Q: The target is a DUF2442 domain-containing protein from Bacteria, and the binder is a 79-residue minibinder.
Target sequence: MLSPHVVELEVQEPYKLWLRFDDGITGIVDLSDSAALGGVFAAWTDQDFWRSAHIVADSGAVAWGDGTEVDVCPQSLYLDVTGQSFDELSSEDLPAIAD
Starting binder sequence: SEELRQMLRDMLTHMLRKSNTLVSKMDEDDAALANEFIAKIEAILADEDATARELFNLIKETKEEFRKRPSPDLQAVNQ

Computed backbone of the complex, before any changes:
């Protein structure tokens, strides 16, 4: 699998996005845990800002507003949609990916 | 696989960009931690031969260390 890019998105509420990736995988992510972190994500409490979600064409990330401060990595979104965690790439999985 | 290795490099690139953007919002202690990992991420990305294992380990270390801090700016880098 090449590094995933988001190619289609639909904003849903609360704090949900429907996503399609360039490999055809689709799903819904729930970003409410990220929203609870606060910081730059506190801006998501403004509904107009939440609805400003858009795809960053060159990286395939999802960004909000002008795209400079609030975004979510497309790899994190892909792992979430496919039911995987980063930690599942454990030592047992890594021998298969080691050079 | 090379595909997974490239995905891990792209994750580090996003983490680096976010860290550089957010470090100015952090207090001194959090900024020092962010700058430590900025340097590590820059070094590993400059090494085109870094293995998928090495890339994974740095991402995991960064996520774990940033998660320990109450800083929402450090935790945002992990997203």
């Amino acid at each position: 699998m090449l590094s995933p890019h988001v190619v289609e998105l639909e904003v849903q509420e609360p704090y949900k996005l429907w996503l399609r990736f360039d490999d055809g995988i689709t799903g819904i992510v729930d970003l409410s845990d990220s929203a609870a972190l606060g910081g730059v994500f506190a801006a998501w409490t403004d509904q107009d800002f939440w609805r400003s979600a858009h795809i960053v064409a060159d990286s395939g990330a999802v960004a909000w507003g002008d795209g400079t401060e609030v975004d979510v990595c497309p790899q994190s979104l892909y792992l979430d949609v496919t039911g995987q965690s980063f930690d599942e790439l454990s030592s047992e999985d890594l021998p298969a990916i080691a050079d | 696989s090379e595909e997974l290795r490239q995905m891990l490099r792209d994750m580090l690139t996003h983490m680096l960009r976010k860290s550089n953007t957010l470090v100015s919002k952090m207090d001194e202690d959090d900024a020092a931690l962010a700058n430590e990992f900025i340097a590590k991420i820059e070094a590993i990305l400059a090494d085109e031969d870094a293995t998928a294992r090495e890339l994974f380990n740095l991402i995991k270390e960064t996520k774990e260390e940033f998660r320990k801090r109450p800083s929402p700016d450090l935790q945002a880098v992990n997203q």
Both the structures and the verdicts here are a prediction model's reading of the interface; none of it is a laboratory measurement. Trial 1 makes M7F in helix 1 and K63M in helix 3 of the binder. Are these mutations predicted to strengthen or weaken the complex with the target?

A: They are predicted to strengthen it, and both are carried forward. Met7 rests against the target's Pro4 and Gln75; Phe7 keeps those and adds Met1, Leu79 and Leu89. Residue 63 stays against the target's Phe86 either way, but as an uncharged side chain. A likely reason is that both changes put more nonpolar surface against nonpolar neighbours, though the trial can't divide the credit.

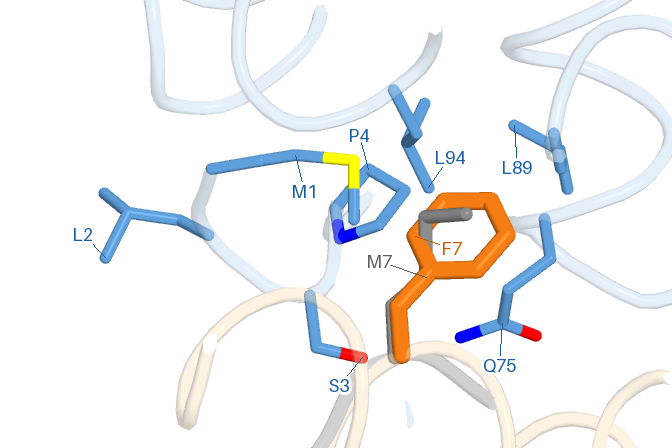
M7F in close-up, with the old side chain gray, the new one orange and target residues, including Met1, Pro4, Gln75 and Leu89, in blue. These views use one predicted model apiece and draw its polar contacts as dashes; some don't hold up in repeat predictions, and the text doesn't count them.

Q: Trial 2 makes L4Q and F7H, both in helix 1. How is this variant predicted to fare against the running best?

A: Far worse, by the prediction, so Leu4 and Phe7 stay. Leu4 sits against the target's Leu94, and Phe7 touches Met1, Pro4, Gln75, Leu79 and Leu89. For Gln4 and His7 the model finds no placement it trusts, so there are no new contacts to compare. The probable problem is polarity: two polar side chains replace two nonpolar ones in a largely nonpolar patch.

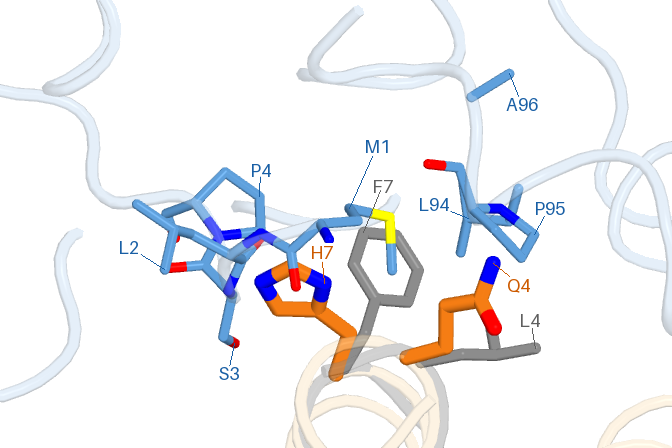
L4Q and F7H, with the variant laid onto the earlier design's pose, near target residues Met1, Leu2, Pro4 and Leu94.

Q: Trial 3 makes K25W in helix 1 and K60E in helix 3. What is the expected binding outcome?

A: Probably diminished binding; neither mutation is kept. Lys25 has a salt bridge with the target's Glu69 and lies along Val40. Trp25 still reaches Glu69, through a hydrogen bond, but loses Val40 and the salt bridge. Lys60 pairs with the target's Asp87, whereas Glu60 sits near it with the same negative charge. Losing two charge pairings plausibly outweighs the small contacts gained by Leu4 and Pro72.

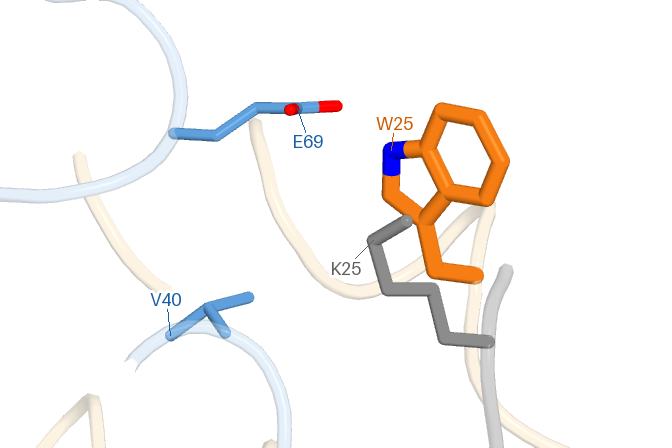
K25W beside target residues Val40 and Glu69.

Q: Trial 4 makes I59V and M63I, both in helix 3. Do they strengthen or weaken the predicted complex?

A: Neither: the prediction is about level with the running best, which stays unchanged. Ile59 and Met63 both lie against the target's Phe86. Val59 still does, while Ile63 only grazes it. All four side chains are nonpolar, which may be why so little changes.

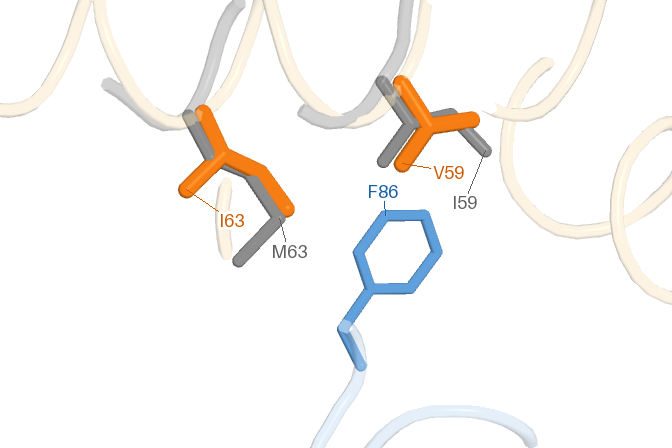
I59V and M63I beside the target's Phe86.

Q: Trial 5 makes F7W in helix 1 and K60V in helix 3. How is this variant predicted to fare compared with the running best?

A: Far worse, as modelled, so Phe7 and Lys60 remain. Trp7 gains the target's Ser3 and Phe86 but gives up Leu79. Val60 touches Phe86, yet the salt bridge between Lys60 and Asp87 is gone. Nearby, Phe56 loses Asp87 and Met63 loses Phe86. The larger Trp may crowd its neighbours, but the missing charge pair could matter as much.

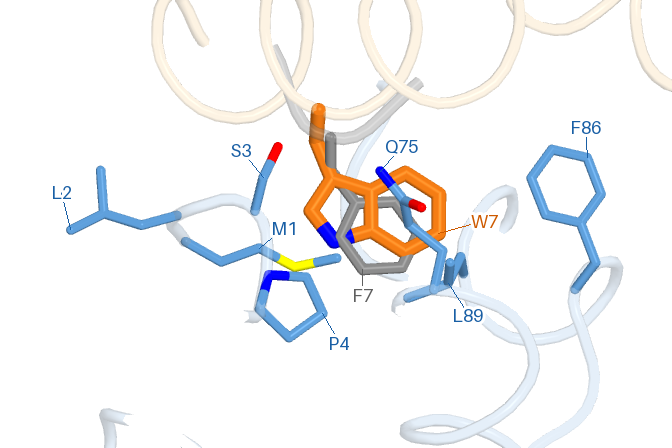
F7W among target residues Met1, Ser3, Pro4, Gln75, Phe86 and Leu89.

Q: Trial 6 makes A39G in helix 2 and N78L in helix 4. What is the expected binding outcome?

A: Probably improved binding, and both mutations join the running best. The contacts say little about why. Residue 39 has no steady contact with the target before or after, and residue 78 only brushes the target's Ser76 in both versions. Leu4 picks up Leu89, but that is a small change some way from either mutation. The cause is best left open.

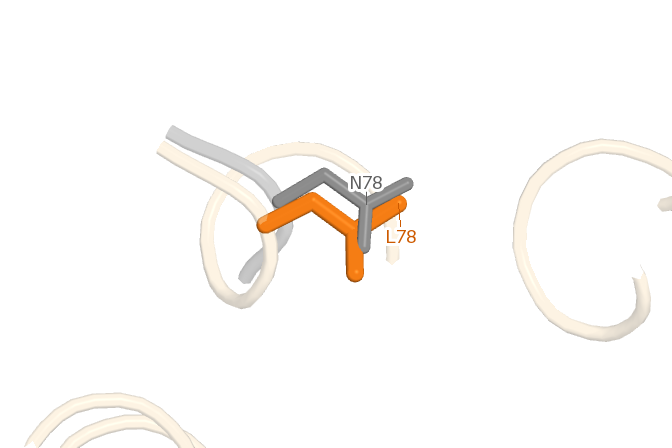
N78L, with no target residue close enough to be drawn.

Q: Trial 7 makes L22S in helix 1 and R53T in helix 3. Do they strengthen or weaken the predicted complex?

A: They weaken it, by the prediction, and are dropped. Leu22 lightly touches the target's Val40 and Glu69, and Arg53 lightly touches Ser90. Ser22 and Thr53 have no steady contact at all, and Lys25 also comes away from Val40. Both replacements are smaller, which probably leaves these edges of the interface less well covered, although Glu3 gains a contact with Met1.

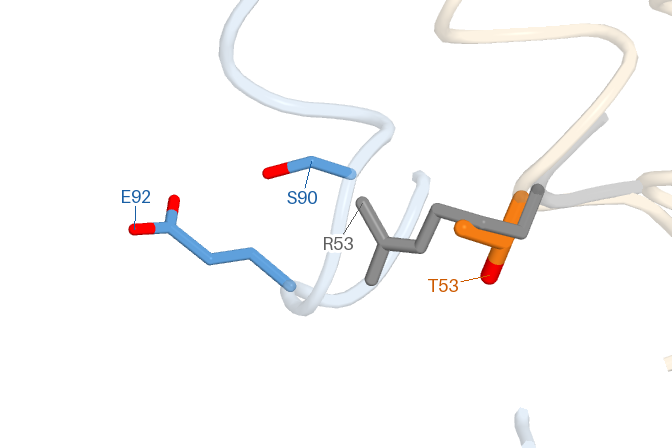
R53T near target residues Ser90 and Glu92.

Q: Trial 8 makes L8I in helix 1 and F56M in helix 3. How is this variant predicted to fare against the running best?

A: Far worse in the prediction, so Leu8 and Phe56 stay. Residue 8 rests on the target's Phe86 in both forms. Phe56 touches Phe86, Asp87, Leu89 and Ser90; Met56 keeps all but Asp87. Lys60 exchanges its salt bridge with Asp87 for a hydrogen bond to Ser90. Loss of the aromatic ring and of that charge pair may both contribute, but the drop looks larger than these contacts explain.

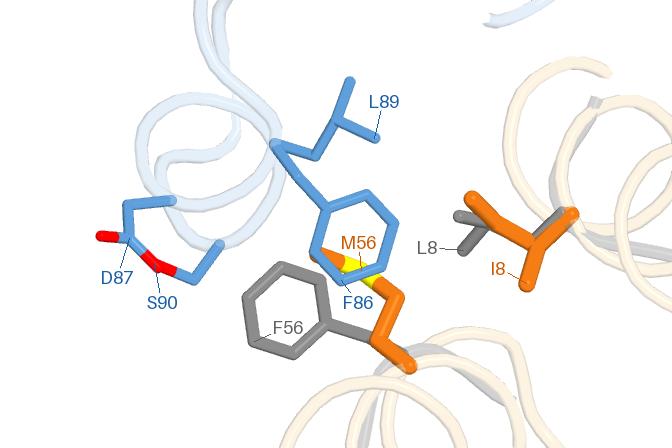
L8I and F56M near target residues Phe86, Asp87, Leu89 and Ser90.

Q: Trial 9 makes P72I and A76L, both in helix 4. What is the expected binding outcome?

A: Probably much diminished binding; Pro72 and Ala76 are retained. Ile72 still meets the target's Gly39, and Leu76 adds Val40 to the Phe41 contact Ala76 already had. Around them, though, Lys25 loses Val40, Gln75 loses Leu37, and Gln79 loses its hydrogen bond to Ser34. The bulkier side chains may push this end of the binder out of place.

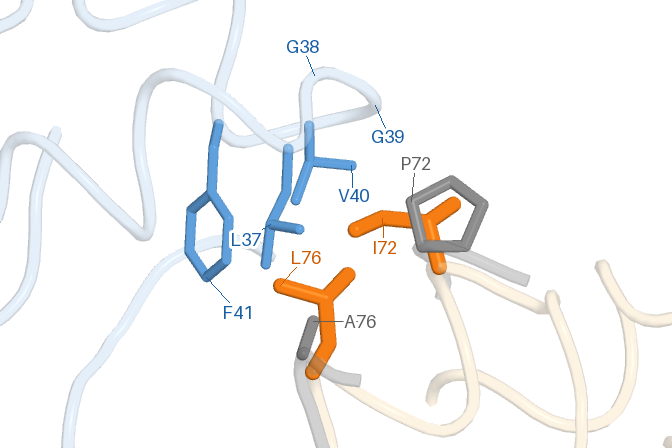
P72I and A76L beside target residues Leu37, Gly39, Val40 and Phe41.

Q: Trial 10 makes H14F in helix 1 and F56W in helix 3. Do they strengthen or weaken the predicted complex?

A: They weaken it greatly, according to the model, and the running best stands. Phe14 keeps His14's contacts with the target's Cys73 and Pro74 and adds Ser59 and Ala61. Trp56 keeps Phe86, Leu89 and Ser90 but loses Asp87. Meanwhile Leu4 and Phe7 both lose Leu89, and Leu8 loses Phe86. Extra size at one or both positions may disturb those neighbours, so more contact at residue 14 doesn't translate into a better prediction.

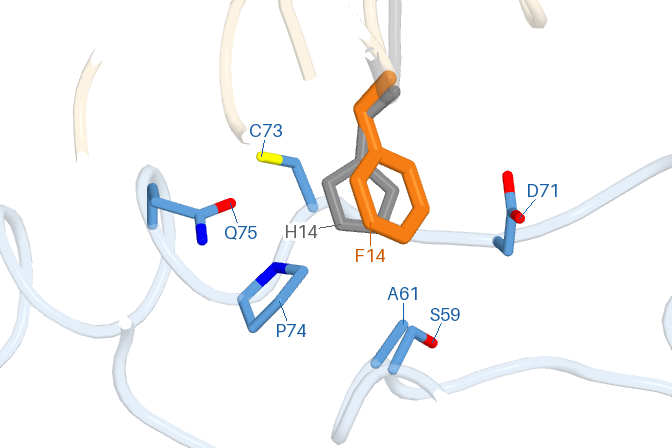
H14F among target residues Ser59, Ala61, Cys73 and Pro74.

Q: Trial 11 makes F7M in helix 1, restoring the starting residue there, and F56L in helix 3. How is this variant predicted to fare compared with the running best?

A: Far worse, by the prediction; both Phe residues stay. Phe7 touches the target's Pro4, Gln75, Leu79 and Leu89, while Met7 shifts to Met1 and Ser3. Leu56 keeps Phe86 and Ser90 and reaches Leu94, but loses Asp87 and Leu89. Leu4 loses Leu89 too. Removing two aromatic rings at once probably costs much of the nonpolar contact around Leu89.

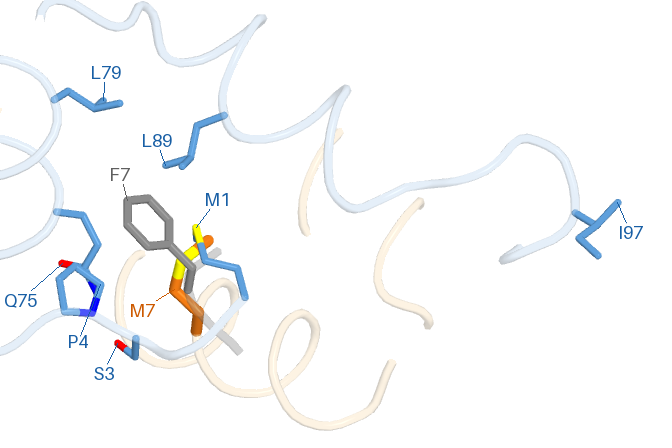
F7M near target residues Met1, Ser3, Pro4, Gln75, Leu79 and Leu89.

Q: Trial 12 makes Q6L in helix 1 and Q75D in helix 4. What is the expected binding outcome?

A: Probably diminished binding, so both Gln residues remain. Gln6 lies against the target's Leu2, and Leu6 moves to Met1. Residue 75 touches Leu37 before and after, but Asp75 brings a negative charge to a nonpolar neighbour, which may be unfavourable. Pro72 gains Gly38 and Lys25 loses Val40. These are modest shifts, and they don't show which mutation does the harm.

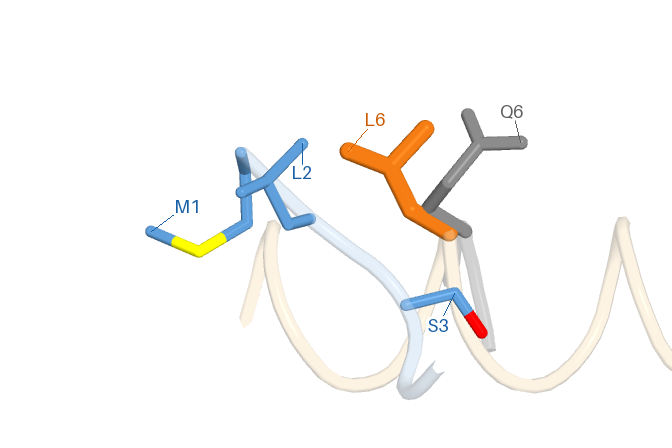
Q6L near target residues Met1, Leu2 and Ser3.

Q: Trial 13 makes L4K in helix 1 and F56Y in helix 3. Do they strengthen or weaken the predicted complex?

A: Neither; the variant is predicted to be about equal, and the running best doesn't change. Leu4 rests on the target's Leu89 and Leu94. Lys4 gives that up for a salt bridge with Glu92 and a hydrogen bond to the backbone of Leu89. Tyr56 keeps every contact of Phe56 and adds a hydrogen bond to Asp87. The new polar contacts plausibly offset the nonpolar ones lost.

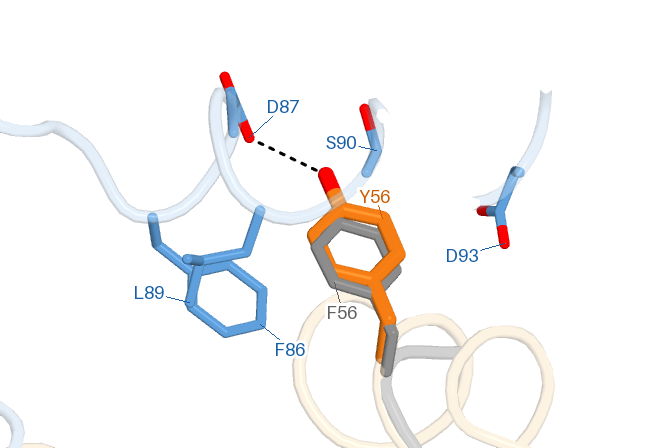
F56Y among target residues Phe86, Asp87, Leu89 and Ser90.

Q: Trial 14 makes E3P and L12A, both in helix 1. How is this variant predicted to fare against the running best?

A: Better, as predicted, and both mutations are carried forward. The contacts offer little explanation. Glu3 skims the target's Leu2, and Pro3 skims Met1 and Leu2. Residue 12 has no steady contact with the target in either form. Any benefit may lie within the binder itself, but the contacts can't confirm that.

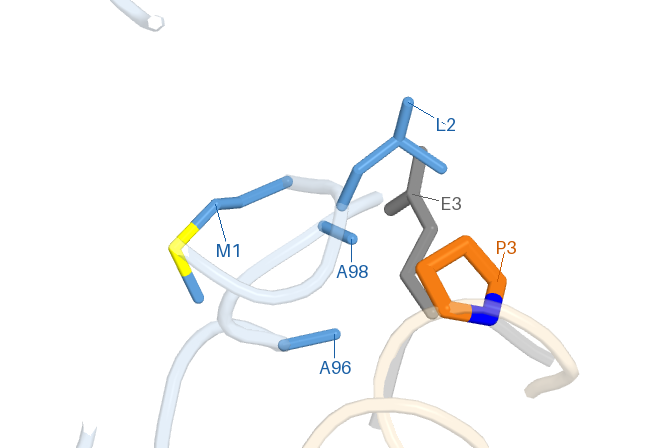
E3P near target residues Met1, Leu2, Ala96 and Ala98.

Q: Trial 15 makes F56L in helix 3 again, now with P72K in helix 4. What is the expected binding outcome?

A: Probably diminished binding, and neither is kept. Leu56 keeps the target's Phe86, Leu89 and Ser90 but loses Asp87. Lys72 holds Gly39 and adds Gly38. Elsewhere, Leu4 and Phe7 lose Leu89, and Arg53 loses its hydrogen bond to the backbone of Ser90. Lys60 gains Phe86 and a hydrogen bond to the backbone of Asp87. The smaller, non-aromatic Leu probably fills the space around Leu89 less well.

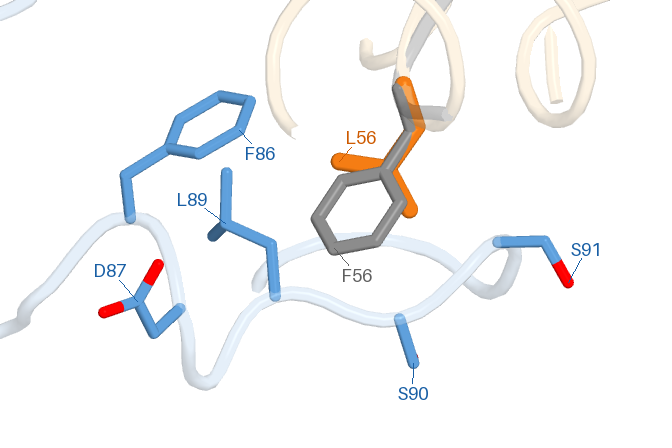
F56L near target residues Phe86, Asp87, Leu89 and Ser90.

Q: Trial 16 makes S1T, in the loop before helix 1, and P72E in helix 4. Do they strengthen or weaken the predicted complex?

A: They weaken it greatly, by the prediction, so Ser1 and Pro72 stay. Thr1 finds the target's Pro95, where Ser1 touches nothing steadily. Glu72 keeps Gly39 and adds a hydrogen bond to its backbone. Yet Phe7 loses Ile97, Lys25 loses Val40, and Arg53 loses its hydrogen bond to the backbone of Ser90. The local gains don't explain the drop; the losses elsewhere fit it better.

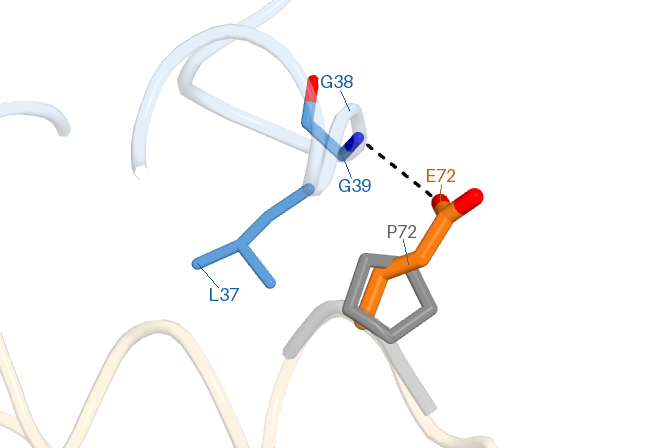
P72E beside target residues Leu37, Gly38 and Gly39.

Q: Trial 17 makes P3K in helix 1 and F56M in helix 3. How is this variant predicted to fare compared with the running best?

A: Worse, in the model's view; Pro3 and Phe56 are retained. Lys3 makes more contact than Pro3, reaching the target's Ile97, Ala98 and Asp99. Met56 keeps only Phe86 and Leu89, losing Asp87 and Ser90, and Arg53 loses its hydrogen bond to the backbone of Ser90. The loss of the aromatic ring at 56 may outweigh what Lys3 gains.

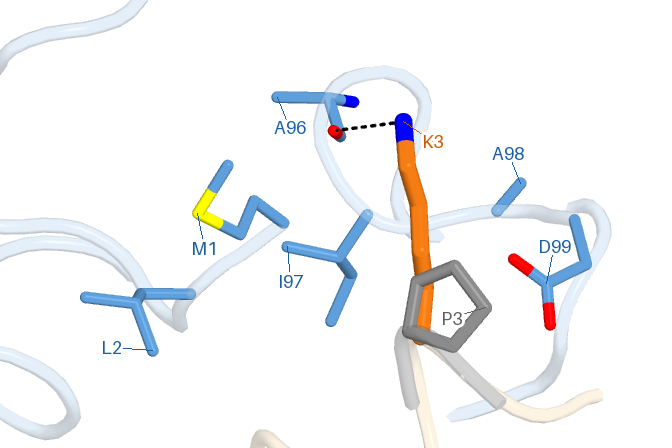
P3K near target residues Met1, Leu2, Ile97, Ala98 and Asp99.

Q: Trial 18 makes P3E in helix 1, restoring the starting residue, and A76S in helix 4. What is the expected binding outcome?

A: Probably diminished binding, so Pro3 and Ala76 stay. Glu3 sits more firmly against the target's Met1 than Pro3 does, and Ser76 still touches Phe41. Lys25 loses Val40. Ser is more polar than Ala, which may suit Phe41 less, but the contacts barely account for the result.

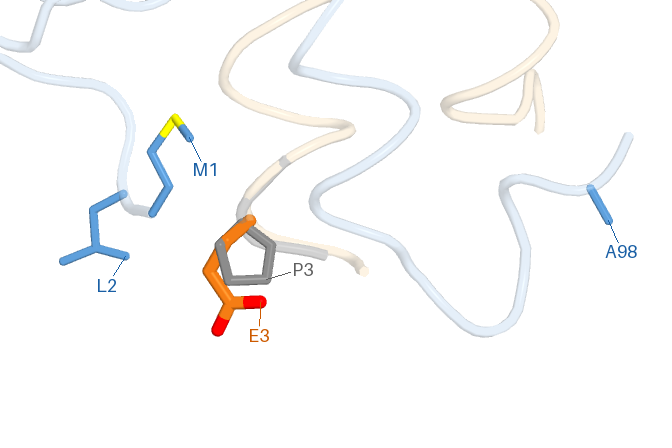
P3E near target residues Met1, Leu2 and Ala98.

Q: Trial 19 makes R17Y in helix 1 and F56S in helix 3. Do they strengthen or weaken the predicted complex?

A: They are predicted to weaken it, and neither is kept. Arg17 has a salt bridge with the target's Asp71, while Tyr17 only grazes Asp71 and its neighbours Gly67 and Thr68. Ser56 keeps Phe86 alone, losing Asp87, Leu89 and Ser90. Lys60 also loses its salt bridge with Asp87. Less charge pairing and a small polar residue in place of Phe together offer a reasonable explanation, despite a few new contacts nearby.

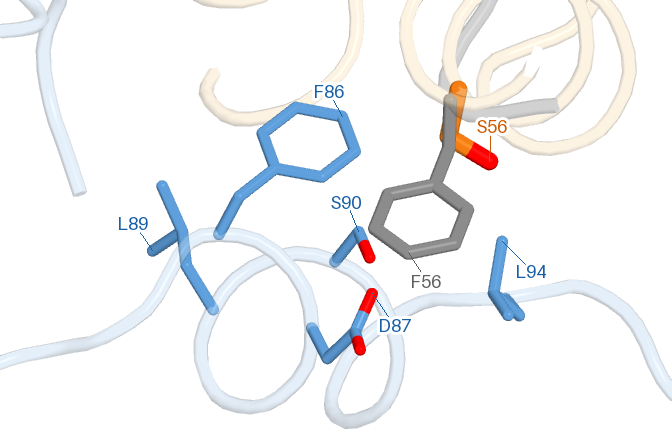
F56S among target residues Phe86, Asp87, Leu89 and Ser90.

Q: Which design is the overall best?

A: The one set in trial 14. It carries M7F, K63M, A39G, N78L, E3P and L12A, and is predicted to be far better than the start.
Final binder sequence: SEPLRQFLRDMATHMLRKSNTLVSKMDEDDAALANEFIGKIEAILADEDATARELFNLIKETMEEFRKRPSPDLQAVLQ

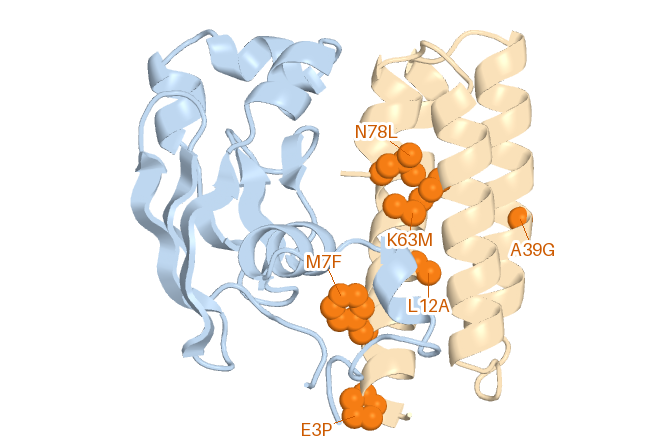
The whole final complex, with the target pale blue, the binder pale orange and the side chains that differ from the start shown as orange spheres.

Q: What does this target want from a binder?

A: The predictions favor a nonpolar core with charged residues around it. Position 7 does best as Phe, against the target's Pro4, Gln75, Leu79, Leu89 and Ile97; Met, His and Trp all fall behind, each alongside another mutation. Position 56 wants an aromatic ring of the right size: Phe, or apparently Tyr, while Leu, Met, Ser and Trp all appear in weaker variants. Leu8, Ile59 and Met63 cover Phe86, and 59 and 63 seem to tolerate similar nonpolar residues. Position 4 accepts Leu or, beside Tyr56, Lys.

Around that core, positive charge suits acidic target residues: Arg17 with Asp71, Lys25 with Glu69, and Lys60 with Asp87. Every variant that replaces one of these is predicted to be weaker, though never in isolation. In helix 4, the predictions favor keeping Pro72 and the small Ala76 beside Gly39 and Phe41.

What to avoid is losing those charges, putting small or polar residues at 7 or 56, and adding bulk merely to gain contacts, since several variants with new contacts are still predicted to be worse. The gains that came with Pro3, Ala12, Gly39 and Leu78 are worth keeping, but the contacts don't explain them, so they make poor general rules.